Mutating an antibody Fv against Virulence activator alpha

The target is Virulence activator alpha from Micromonospora pisi, and the sequence used here may be just one domain of the protein.

Target sequence: MNSADPQRMAAVYRSLAEQAAATLTAFEEELDWMRAEGYDDTTHPKFGNYAVLRFGVESQRVMREWTSWLASRL

The site is mostly helical, with a mix of acidic, small polar and hydrophobic side chains. The binder is an antibody Fv with a heavy chain (HC) and a light chain (LC), each numbered sequentially rather than by an antibody scheme. Binder residues carry HC or LC, and residues without either label belong to the target.

Starting binder: VH: EVQLVESGGGLVQPGGSLRLSCAASGFIFSDYAMHWVRQAPGKGLEWVARILIIFGSPRYADSVKGRFTISADTSKNTAYLQMNSLRAEDTAVYYCAKSYIWGGMDVMDVWGQGTLVTVSS VL: DIQMTQSPSSLSASVGDRVTITCRASQDISLNGKNYLAWYQQKPGKAPKLLIYWADNLESGVPSRFSGSGSGTDFTLTISSLQPEDFATYYCQQYRYVPWTFGQGTKVEIK

The predicted pose of the binder on its target:
């Protein structure tokens, strides 16, 4: 049995894009807070934590973009 | 089974310190946030602190900022609340709880059973 | 900080009654069409239990007699037919803005 028709698959990927967008907003707000606390200074003891969250932000941007693109093509 | 077990509560004098522990099992610890929520006797719930474990990012209620420190040890699957400069108004049952950090579902879906902290002369 | 105000503070009801509890946020707690509002149930001597998230989504294992509604700043928890196990204190909570805040609670007692 095929997994789903294209319209149902598109709805799944739109849902994933929405989830990534919500995560991205939360991570960007947390990143803004980290910047306000000075974590983005390479001499700060928590700079490594800032770097990991920045990766989290970039990964969610890619996830949102890719799932949105795929949903638009189905 | 997902479980959270608090420990470290007890009786302490004003100005004293305690460290609470929240031992976690049954889930991938670093994928979540851990929270501390307290409840004074006969009173409502008050959110105290949380840490985004993978990011080591702590946030605090104003009432405890500068006095309490939340931390997590991923090698032990345990979150901690270091409480310094304790006051009588810190007397409460302290619950730990986990929440998601993905998809906007940042709700506290699993709670421990709580540990009592009494701050009294 | 977002203040969460529940009404009523307490109520007495009989088994089978429809119970409604309201929760008001001091400012809008929505983002992208989602309302960042949760409801918890707490029985004496026990930890809180999540009932509802995103204002109207029922947590797994929660009986269907519980429902949530509302948007923006005004929210409602409804128990359609009160059961003996539903006598408890109910809390709303916003999780949009740090610090996270709870309502003061609504105690539901048996009449």
């Amino acid at each position: 049995m095929n997994s789903a028709d294209p319209q149902r698959m598109a709805a799944v990927y739109r849902s994933l894009a929405e989830q990534a967008a919500a995560t991205l907003t939360a991570f960007e707000e947390e990143l803004d807070w980290m910047r306000a606390e000075g974590y983005d200074d390479t001499t700060h003891p928590k700079f490594g934590n800032y770097a990991v969250l920045r990766f989290g932000v970039e990964s969610q941007r890619v996830m949102r973009e890719w799932t949105s693109w795929l949903a638009s093509r189905l | 089974e997902v479980q959270l077990v608090e420990s470290g509560g007890g009786l302490v004098q004003p100005g004293g310190s305690l460290r609470l522990s929240c031992a976690a099992s049954g889930f991938i610890f670093s994928d979540y946030a851990m929270h501390w929520v307290r409840q004074a006797p006969g009173k409502g719930l008050e959110w105290v602190a949380r840490i985004l474990i993978i990011f080591g990012s702590p946030r605090y209620a104003d009432s405890v900022k500068g006095r309490f420190t939340i931390s997590a040890d991923t090698s032990k699957n345990t979150a901690y609340l270091q409480m310094n400069s304790l006051r009588a108004e810190d007397t409460a049952v302290y619950y730990c709880a986990k929440s998601y950090i993905w998809g906007g579902m940042d709700v506290m879906d699993v709670w421990g059973q709580g540990t009592l902290v009494t701050v009294s002369s | 900080d977002i203040q969460m105000t529940q009404s009523p503070s307490s109520l007495s009801a009989s088994v089978g009654d429809r119970v409604t509890i309201t929760c008001r946020a001091s400012q809008d707690i929505s983002l992208n069409g989602k309302n960042y509002l949760a409801w918890y149930q707490q029985k004496p001597g026990k930890a809180p239990k999540l009932l509802i998230y995103w204002a109207d989504n029922l947590e797994s294992g929660v009986p269907s007699r519980f429902s949530g509604s509302g948007s923006g700043t005004d929210f409602t928890l409804t128990i359609s037919s009160l059961q003996p196990e539903d006598f408890a204190t109910y809390y709303c909570q916003q999780y949009r803005y740090v610090p996270w805040t709870f309502g003061q609670g609504t105690k539901v007692e048996i009449k």

All structures and effects on binding described here are computed, not measured. At the start, CDR-H2 lies against Phe27, Glu30, Trp33, Asn49, Val52 and Leu53. CDR-H3 meets Thr23, Phe27 and Gln60, while the light chain reaches Thr25 and Glu29. Each trial mutates the best design so far, the incumbent, and is compared with it.

Trial 1 is HC F55Y/G104L. HC Phe55, in CDR-H2, rests against Phe27, Val52 and Leu53 and makes a backbone hydrogen bond to Asn49. HC Gly104, in CDR-H3, only grazes Ala22 and Thr23. Under F55Y/G104L, predicted affinity for the target goes down. The tyrosine keeps the old contacts and adds Gly56, while the leucine finds no stable partner. A hydroxyl may be unwelcome in this greasy patch, or the loop may need its glycine; the pair cannot tell us which.

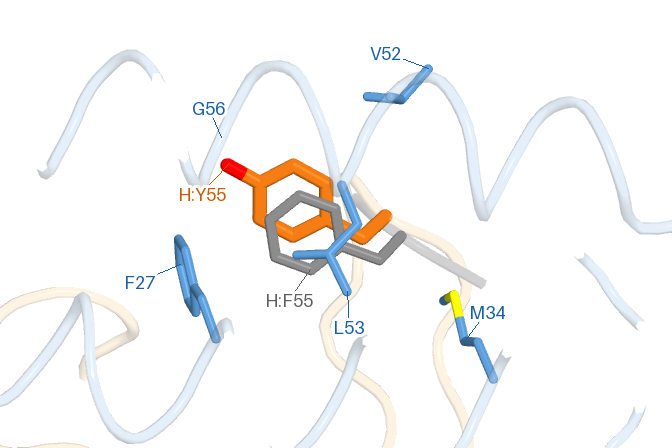
HC F55Y beside Phe27, Met34, Val52, Leu53 and Gly56, with the old side chain gray, the new one orange and the target's residues blue. Here and below, any dashes link polar atoms that lie close in one sampled model; only those that persist from model to model count as bonds in the text.

Trial 2 is HC R50H. HC Arg50, in CDR-H2, forms a salt bridge with Glu30. The predicted annotation for R50H is strongly affinity-reducing. The variant cannot be placed on the target with confidence. Histidine is shorter than arginine and mostly uncharged at neutral pH, so it probably cannot replace the bridge.

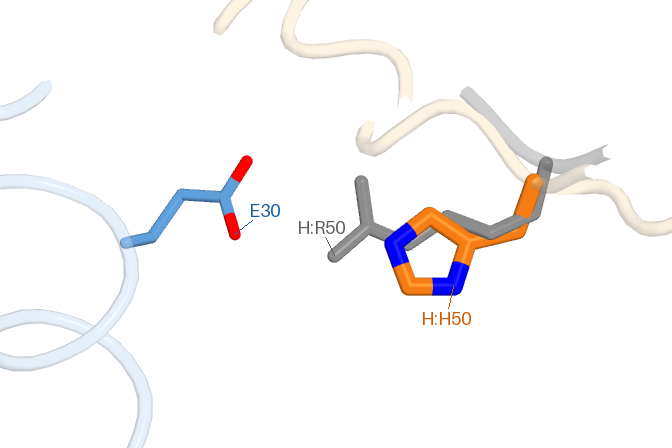
HC R50H shown with Glu30.

Trial 3 is LC L31F. LC Leu31, in CDR-L1, leans on Thr25. It would seem that L31F leaves predicted affinity for the target lower. The phenylalanine also leans on Thr25, so the contacts do not explain the drop, though the ring's extra bulk evidently reaches nothing new.

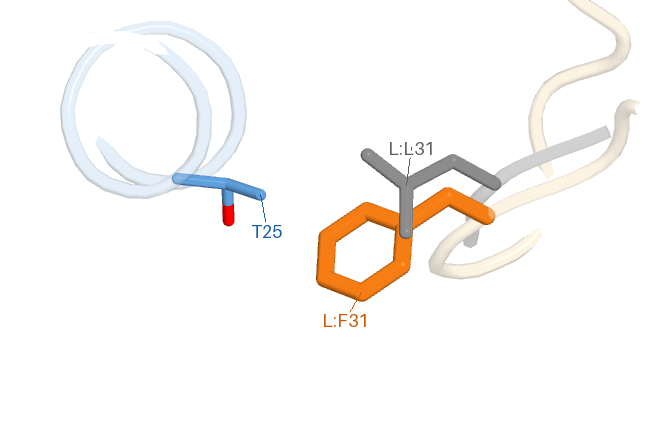
LC L31F shown with Thr25.

Trial 4 is HC S57A. HC Ser57, in CDR-H2, sits against Glu30 and hydrogen-bonds to it. Against the target, S57A is predicted to make for a worse binder. Alanine still touches Glu30 but has no hydroxyl to offer the carboxylate, and HC Ile101 also loses contact with Phe27. The missing hydrogen bond is the likeliest cause.

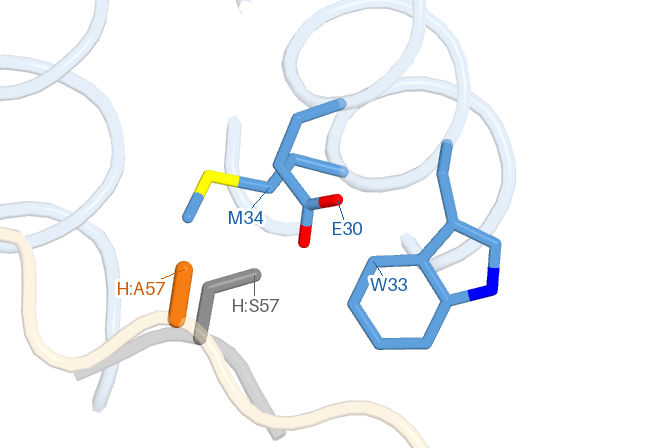
HC S57A shown with Glu30, Trp33 and Met34.

Trial 5 is HC G104I, a single mutation at the CDR-H3 glycine that grazes Ala22 and Thr23. In the G104I variant, the binder's modelled hold on the target is weaker. Isoleucine, like leucine earlier, makes no lasting contact. Glycine allows backbone angles that other residues resist, so a bulky replacement may distort the loop for no return. This position could therefore account for some or all of the loss in trial 1.

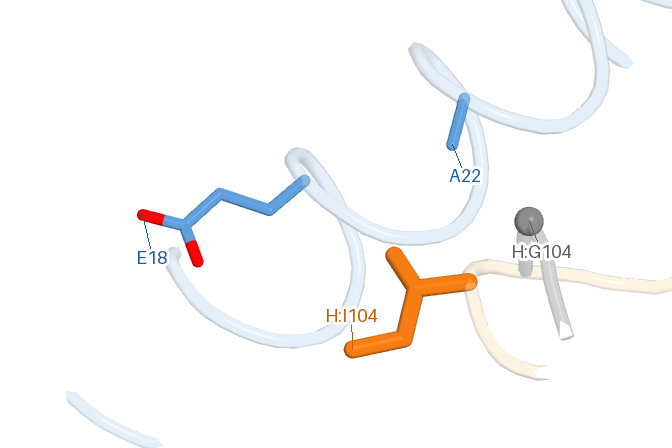
HC G104I shown with Glu18 and Ala22.

Trial 6 is LC Y36M. LC Tyr36, in CDR-L1, just brushes Ala22. Under Y36M, computed affinity for the target goes down. Methionine has no consistent contact with the target, although LC Leu31 now reaches Ala22. So small a change in contacts explains little; perhaps the rigid ring supports the neighbouring loops better than a flexible side chain can.

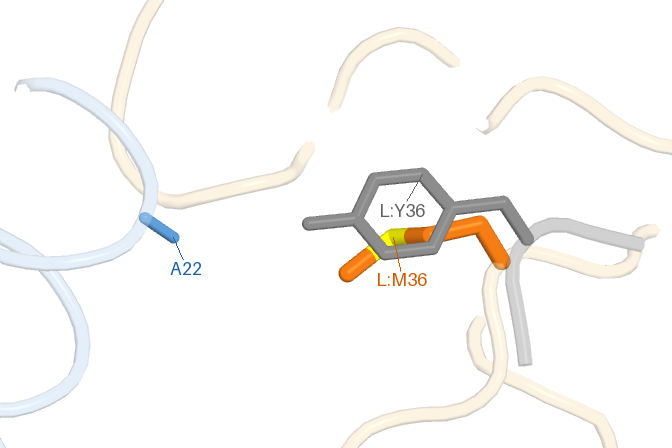
LC Y36M shown with Ala22.

Trial 7 is HC S57M, which replaces the serine that touches and hydrogen-bonds to Glu30. The expected effect of S57M is strongly affinity-reducing. No reliable arrangement of the complex emerges. Methionine gives up the hydroxyl, as alanine does, and also adds bulk where there is probably little room. Together the two variants suggest that this position needs to be both small and polar.

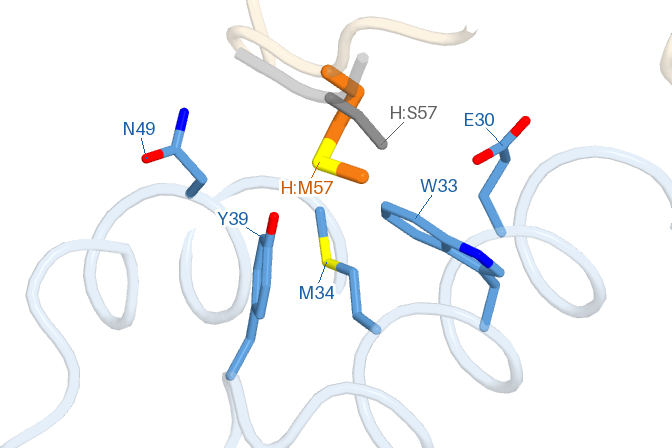
HC S57M shown with Glu30, Trp33, Met34, Tyr39 and Asn49.

Trial 8 is HC D106N. HC Asp106 lies in CDR-H3 and has no regular contact with the target. It would seem that D106N leaves predicted affinity higher, and the variant becomes the incumbent. The asparagine makes no regular contact either, so any explanation is indirect. Removing a negative charge while keeping the shape may ease the approach to a site that carries Glu29 and Glu30, or it may help the loop settle.

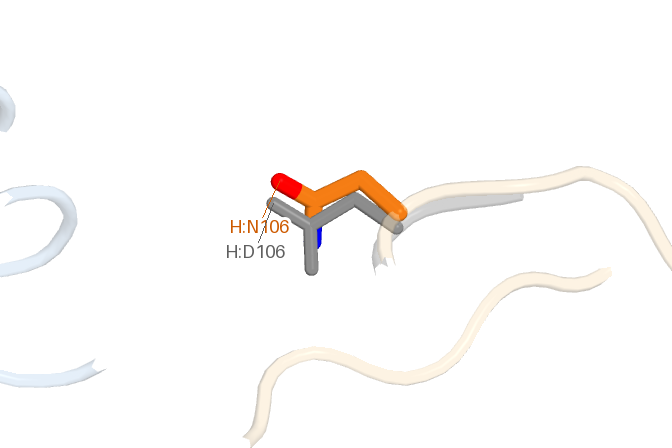
HC D106N, with no target residue close enough to be drawn.

Trial 9 is HC I53V, in the incumbent that now carries HC Asn106. HC Ile53 belongs to CDR-H2 but does not engage the target. Against the target, I53V makes for an essentially unchanged binder in the prediction, so the incumbent stays. Valine also keeps clear of the target, and this similar, slightly shorter side chain probably serves the loop equally well.

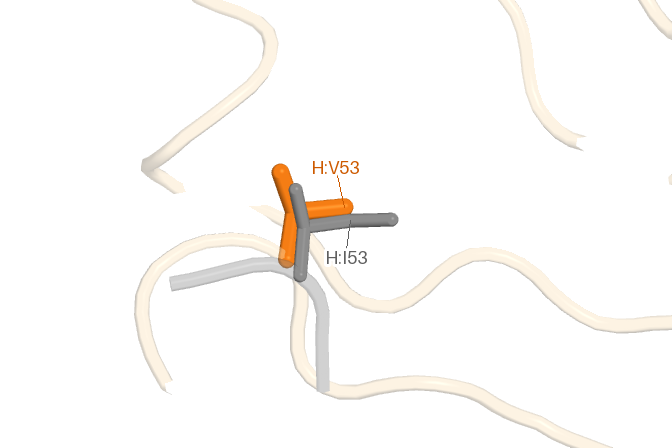
HC I53V, with no target residue near enough to appear.

Trial 10 is HC F55L. The original ring lies against Phe27, Val52 and Leu53, with a backbone hydrogen bond to Asn49. In the L55 variant, the binder's predicted hold on the target is much weaker. Leucine reaches the same hydrophobic residues, but the bond to Asn49 disappears and HC Ile101 comes away from Phe27. Being hydrophobic is apparently not enough here: a broad, flat ring probably fills the patch and seats the surrounding loops in a way leucine cannot.

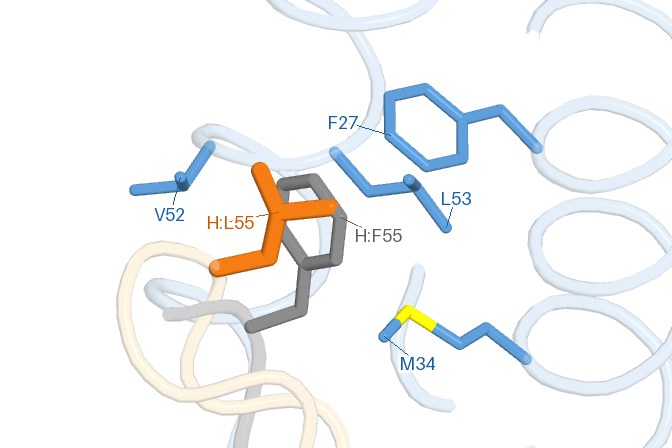
HC F55L shown with Phe27, Met34, Val52 and Leu53.

Trial 11 is HC L52N/R59V, both in CDR-H2. HC Leu52 rests on Glu30, while HC Arg59 forms a salt bridge with Glu30 and lies against Trp33. Under L52N/R59V, predicted affinity for the target falls sharply. The variant has no dependable binding geometry. Valine lacks arginine's charge and reach, and asparagine offers less nonpolar surface than leucine. Both mutations plausibly disturb the surroundings of Glu30, but their shares cannot be separated.

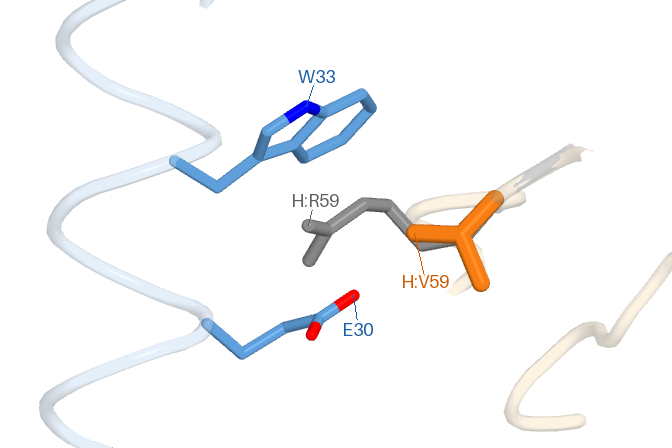
HC R59V shown with Glu30 and Trp33, the variant laid onto the incumbent's pose.

Trial 12 is LC R96L. LC Arg96, in CDR-L3, makes a salt bridge with Glu29. The computed annotation for R96L is affinity-reducing. Leucine does not hold a contact with the target, and HC Arg59 picks up a bridge to Glu29. That substitute apparently falls short, perhaps because one arginine now has to serve both Glu29 and Glu30.

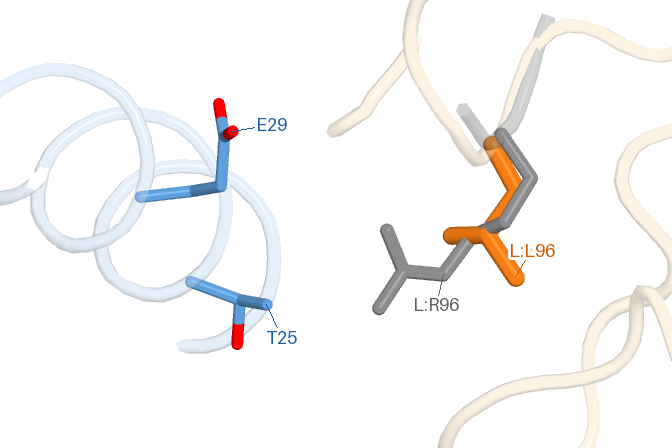
LC R96L shown with Thr25 and Glu29.

Trial 13 is HC F55I/LC L31D. HC Phe55 covers Phe27, Val52 and Leu53 and bonds to Asn49 through the backbone, and LC Leu31 leans on Thr25. It would seem that F55I/L31D leaves predicted affinity far lower. Isoleucine keeps Phe27, Leu53 and the Asn49 bond but misses Val52, while the aspartate hydrogen-bonds to Thr25. In CDR-H3, HC Ile101 loses Phe27 and HC Trp102 loses Gln60. The result echoes F55L, which makes the missing ring a good suspect, although a new negative charge facing this acidic site may also contribute.

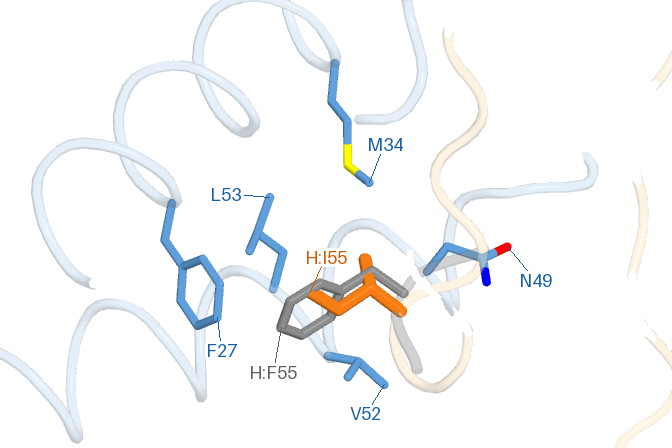
HC F55I shown with Phe27, Met34, Asn49, Val52 and Leu53.

Trial 14 is HC I101V. HC Ile101, in CDR-H3, presses against Phe27. Against the target, I101V is expected to make for a worse binder. Valine still meets Phe27, but with one carbon fewer it probably covers less of the ring. The same substitution is neutral at HC position 53, where the side chain does not meet the target.

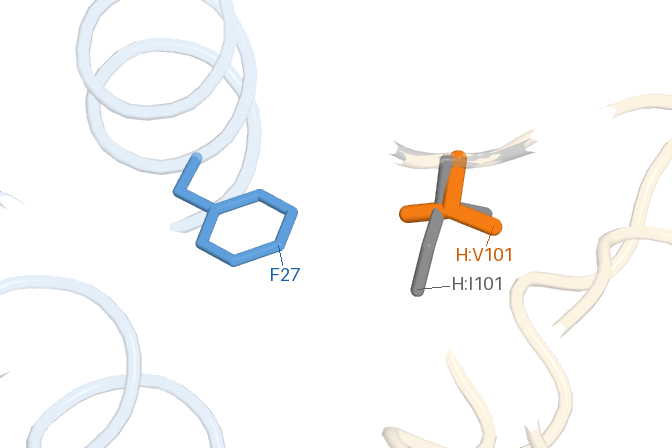
HC I101V shown with Phe27.

Trial 15 is HC M108L. HC Met108, in CDR-H3, makes no persistent contact with the target. In the M108L variant, the binder's modelled hold on the target is stronger, and this design takes over as the incumbent. Leucine stays off the target too, so contacts do not account for the gain. A less flexible side chain may steady the base of the loop.

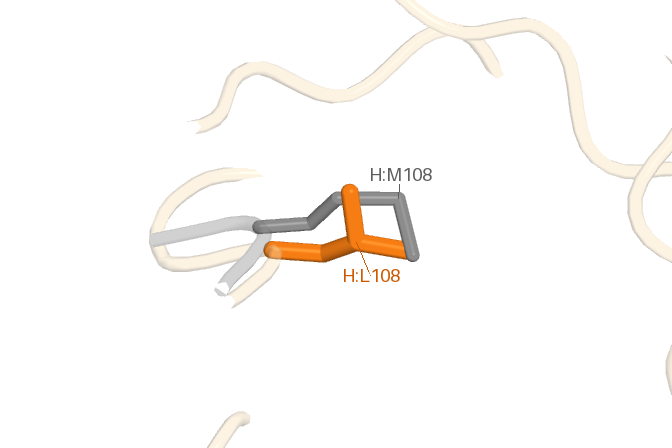
HC M108L, with no target residue within drawing range.

Trial 16 is LC N32L/W100R, in the incumbent carrying HC Asn106 and HC Leu108. LC Asn32, in CDR-L1, lightly touches Ala21, and LC Trp100, in CDR-L3, has no stable target contact. Under N32L/W100R, predicted affinity for the target goes up, and both mutations join the incumbent. The leucine now sits firmly against Ala21, the arginine remains out of contact, and HC Pro58 loses its contact with Trp33. Leucine is a natural partner for an alanine methyl group, and the added positive charge could favor the acidic site from a distance. Neither mutation is tested alone, so the gain belongs to the pair.

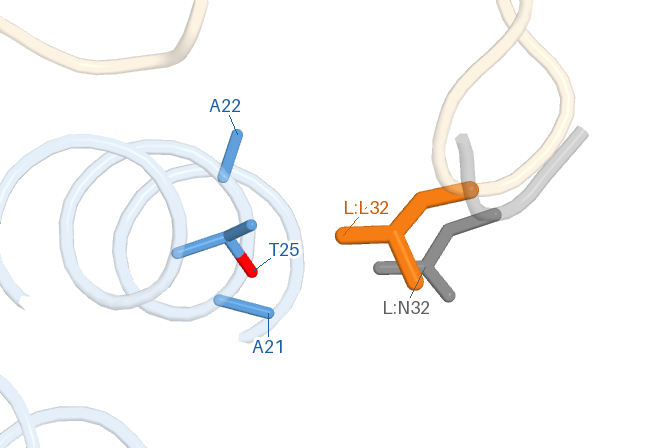
LC N32L shown with Ala21, Ala22 and Thr25.

Trial 17 is HC G103P. HC Gly103, in CDR-H3, makes a backbone hydrogen bond to Thr23. The predicted effect of G103P is affinity-reducing. Proline bonds through its backbone to Gln19 instead and rests on Ala22 and Thr23, while HC Pro58 regains Trp33 and LC Leu31 reaches Ala22. However, HC Ile101 loses Phe27 and HC Trp102 loses Gln60. Proline restricts the backbone and has no amide hydrogen, so it probably reshapes the loop, trading valuable contacts for lesser ones.

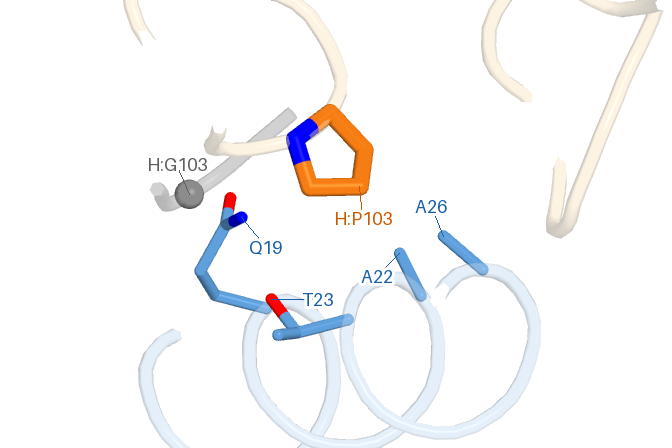
HC G103P shown with Gln19, Ala22, Thr23 and Ala26, the old binder laid onto the new pose.

Trial 18 is HC F55Q/R59H. HC Phe55 occupies the patch of Phe27, Val52 and Leu53 and bonds to Asn49, while HC Arg59 pairs with Glu30 and lies against Trp33. It would seem that F55Q/R59H leaves predicted affinity much lower. The variant finds no trustworthy position on the target. Glutamine offers a polar amide to a hydrophobic patch, and histidine is poorly suited to the salt bridge. Either could be responsible.

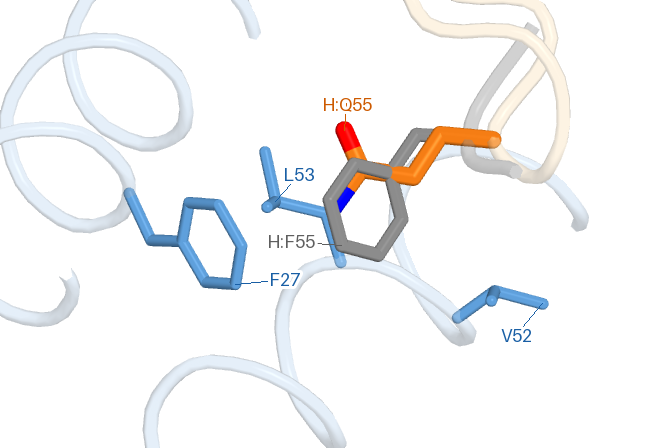
HC F55Q shown with Phe27, Val52 and Leu53, the variant laid onto the incumbent's pose.

The best design overall is the incumbent from trial 16, carrying HC D106N/M108L and LC N32L/W100R. It is predicted to bind far better than the starting design, and its interface is modelled with confidence.

Final binder: VH: EVQLVESGGGLVQPGGSLRLSCAASGFIFSDYAMHWVRQAPGKGLEWVARILIIFGSPRYADSVKGRFTISADTSKNTAYLQMNSLRAEDTAVYYCAKSYIWGGMNVLDVWGQGTLVTVSS VL: DIQMTQSPSSLSASVGDRVTITCRASQDISLLGKNYLAWYQQKPGKAPKLLIYWADNLESGVPSRFSGSGSGTDFTLTISSLQPEDFATYYCQQYRYVPRTFGQGTKVEIK

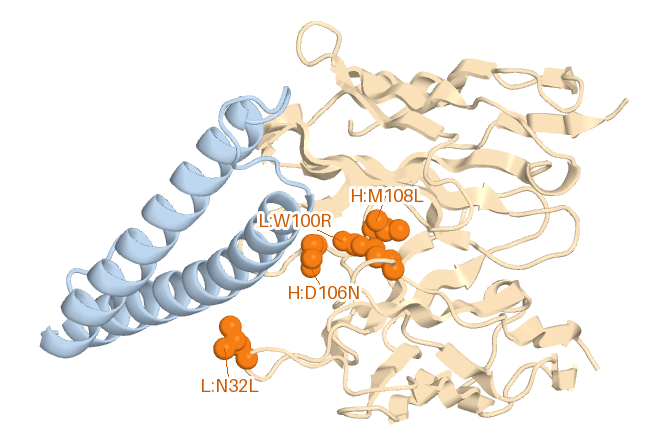
The whole final complex, with the target pale blue, the binder pale orange and the side chains that differ from the start as orange spheres.

The predictions favor a binder that meets this target's acids with long, positive side chains: HC Arg50 and HC Arg59 at Glu30, and LC Arg96 at Glu29. The case for HC Arg59 is less direct, since it changes only alongside other mutations, as does HC Leu52, which rests on Glu30. That glutamate also appears to want a small hydrogen-bond donor, serine, at HC position 57.

For the hydrophobic patch of Phe27, Val52 and Leu53, the predictions favor phenylalanine at HC position 55, backed by a full-length isoleucine at HC position 101. HC Trp102 spans Thr23, Phe27 and Gln60 in the best design, though no trial mutates it. Glycine is preferred at HC positions 103 and 104, and on the light chain, Leu31 and Tyr36 outperform the replacements tried.

The changes to avoid are those that remove the arginines' charge, replace the phenylalanine ring, crowd the serine's position or stiffen the tip of CDR-H3, and extra contacts alone are no guarantee of progress. The predicted gains come from around this core: a neutral asparagine at HC position 106, leucine at HC position 108, and leucine at LC position 32, facing Ala21, together with arginine at LC position 100.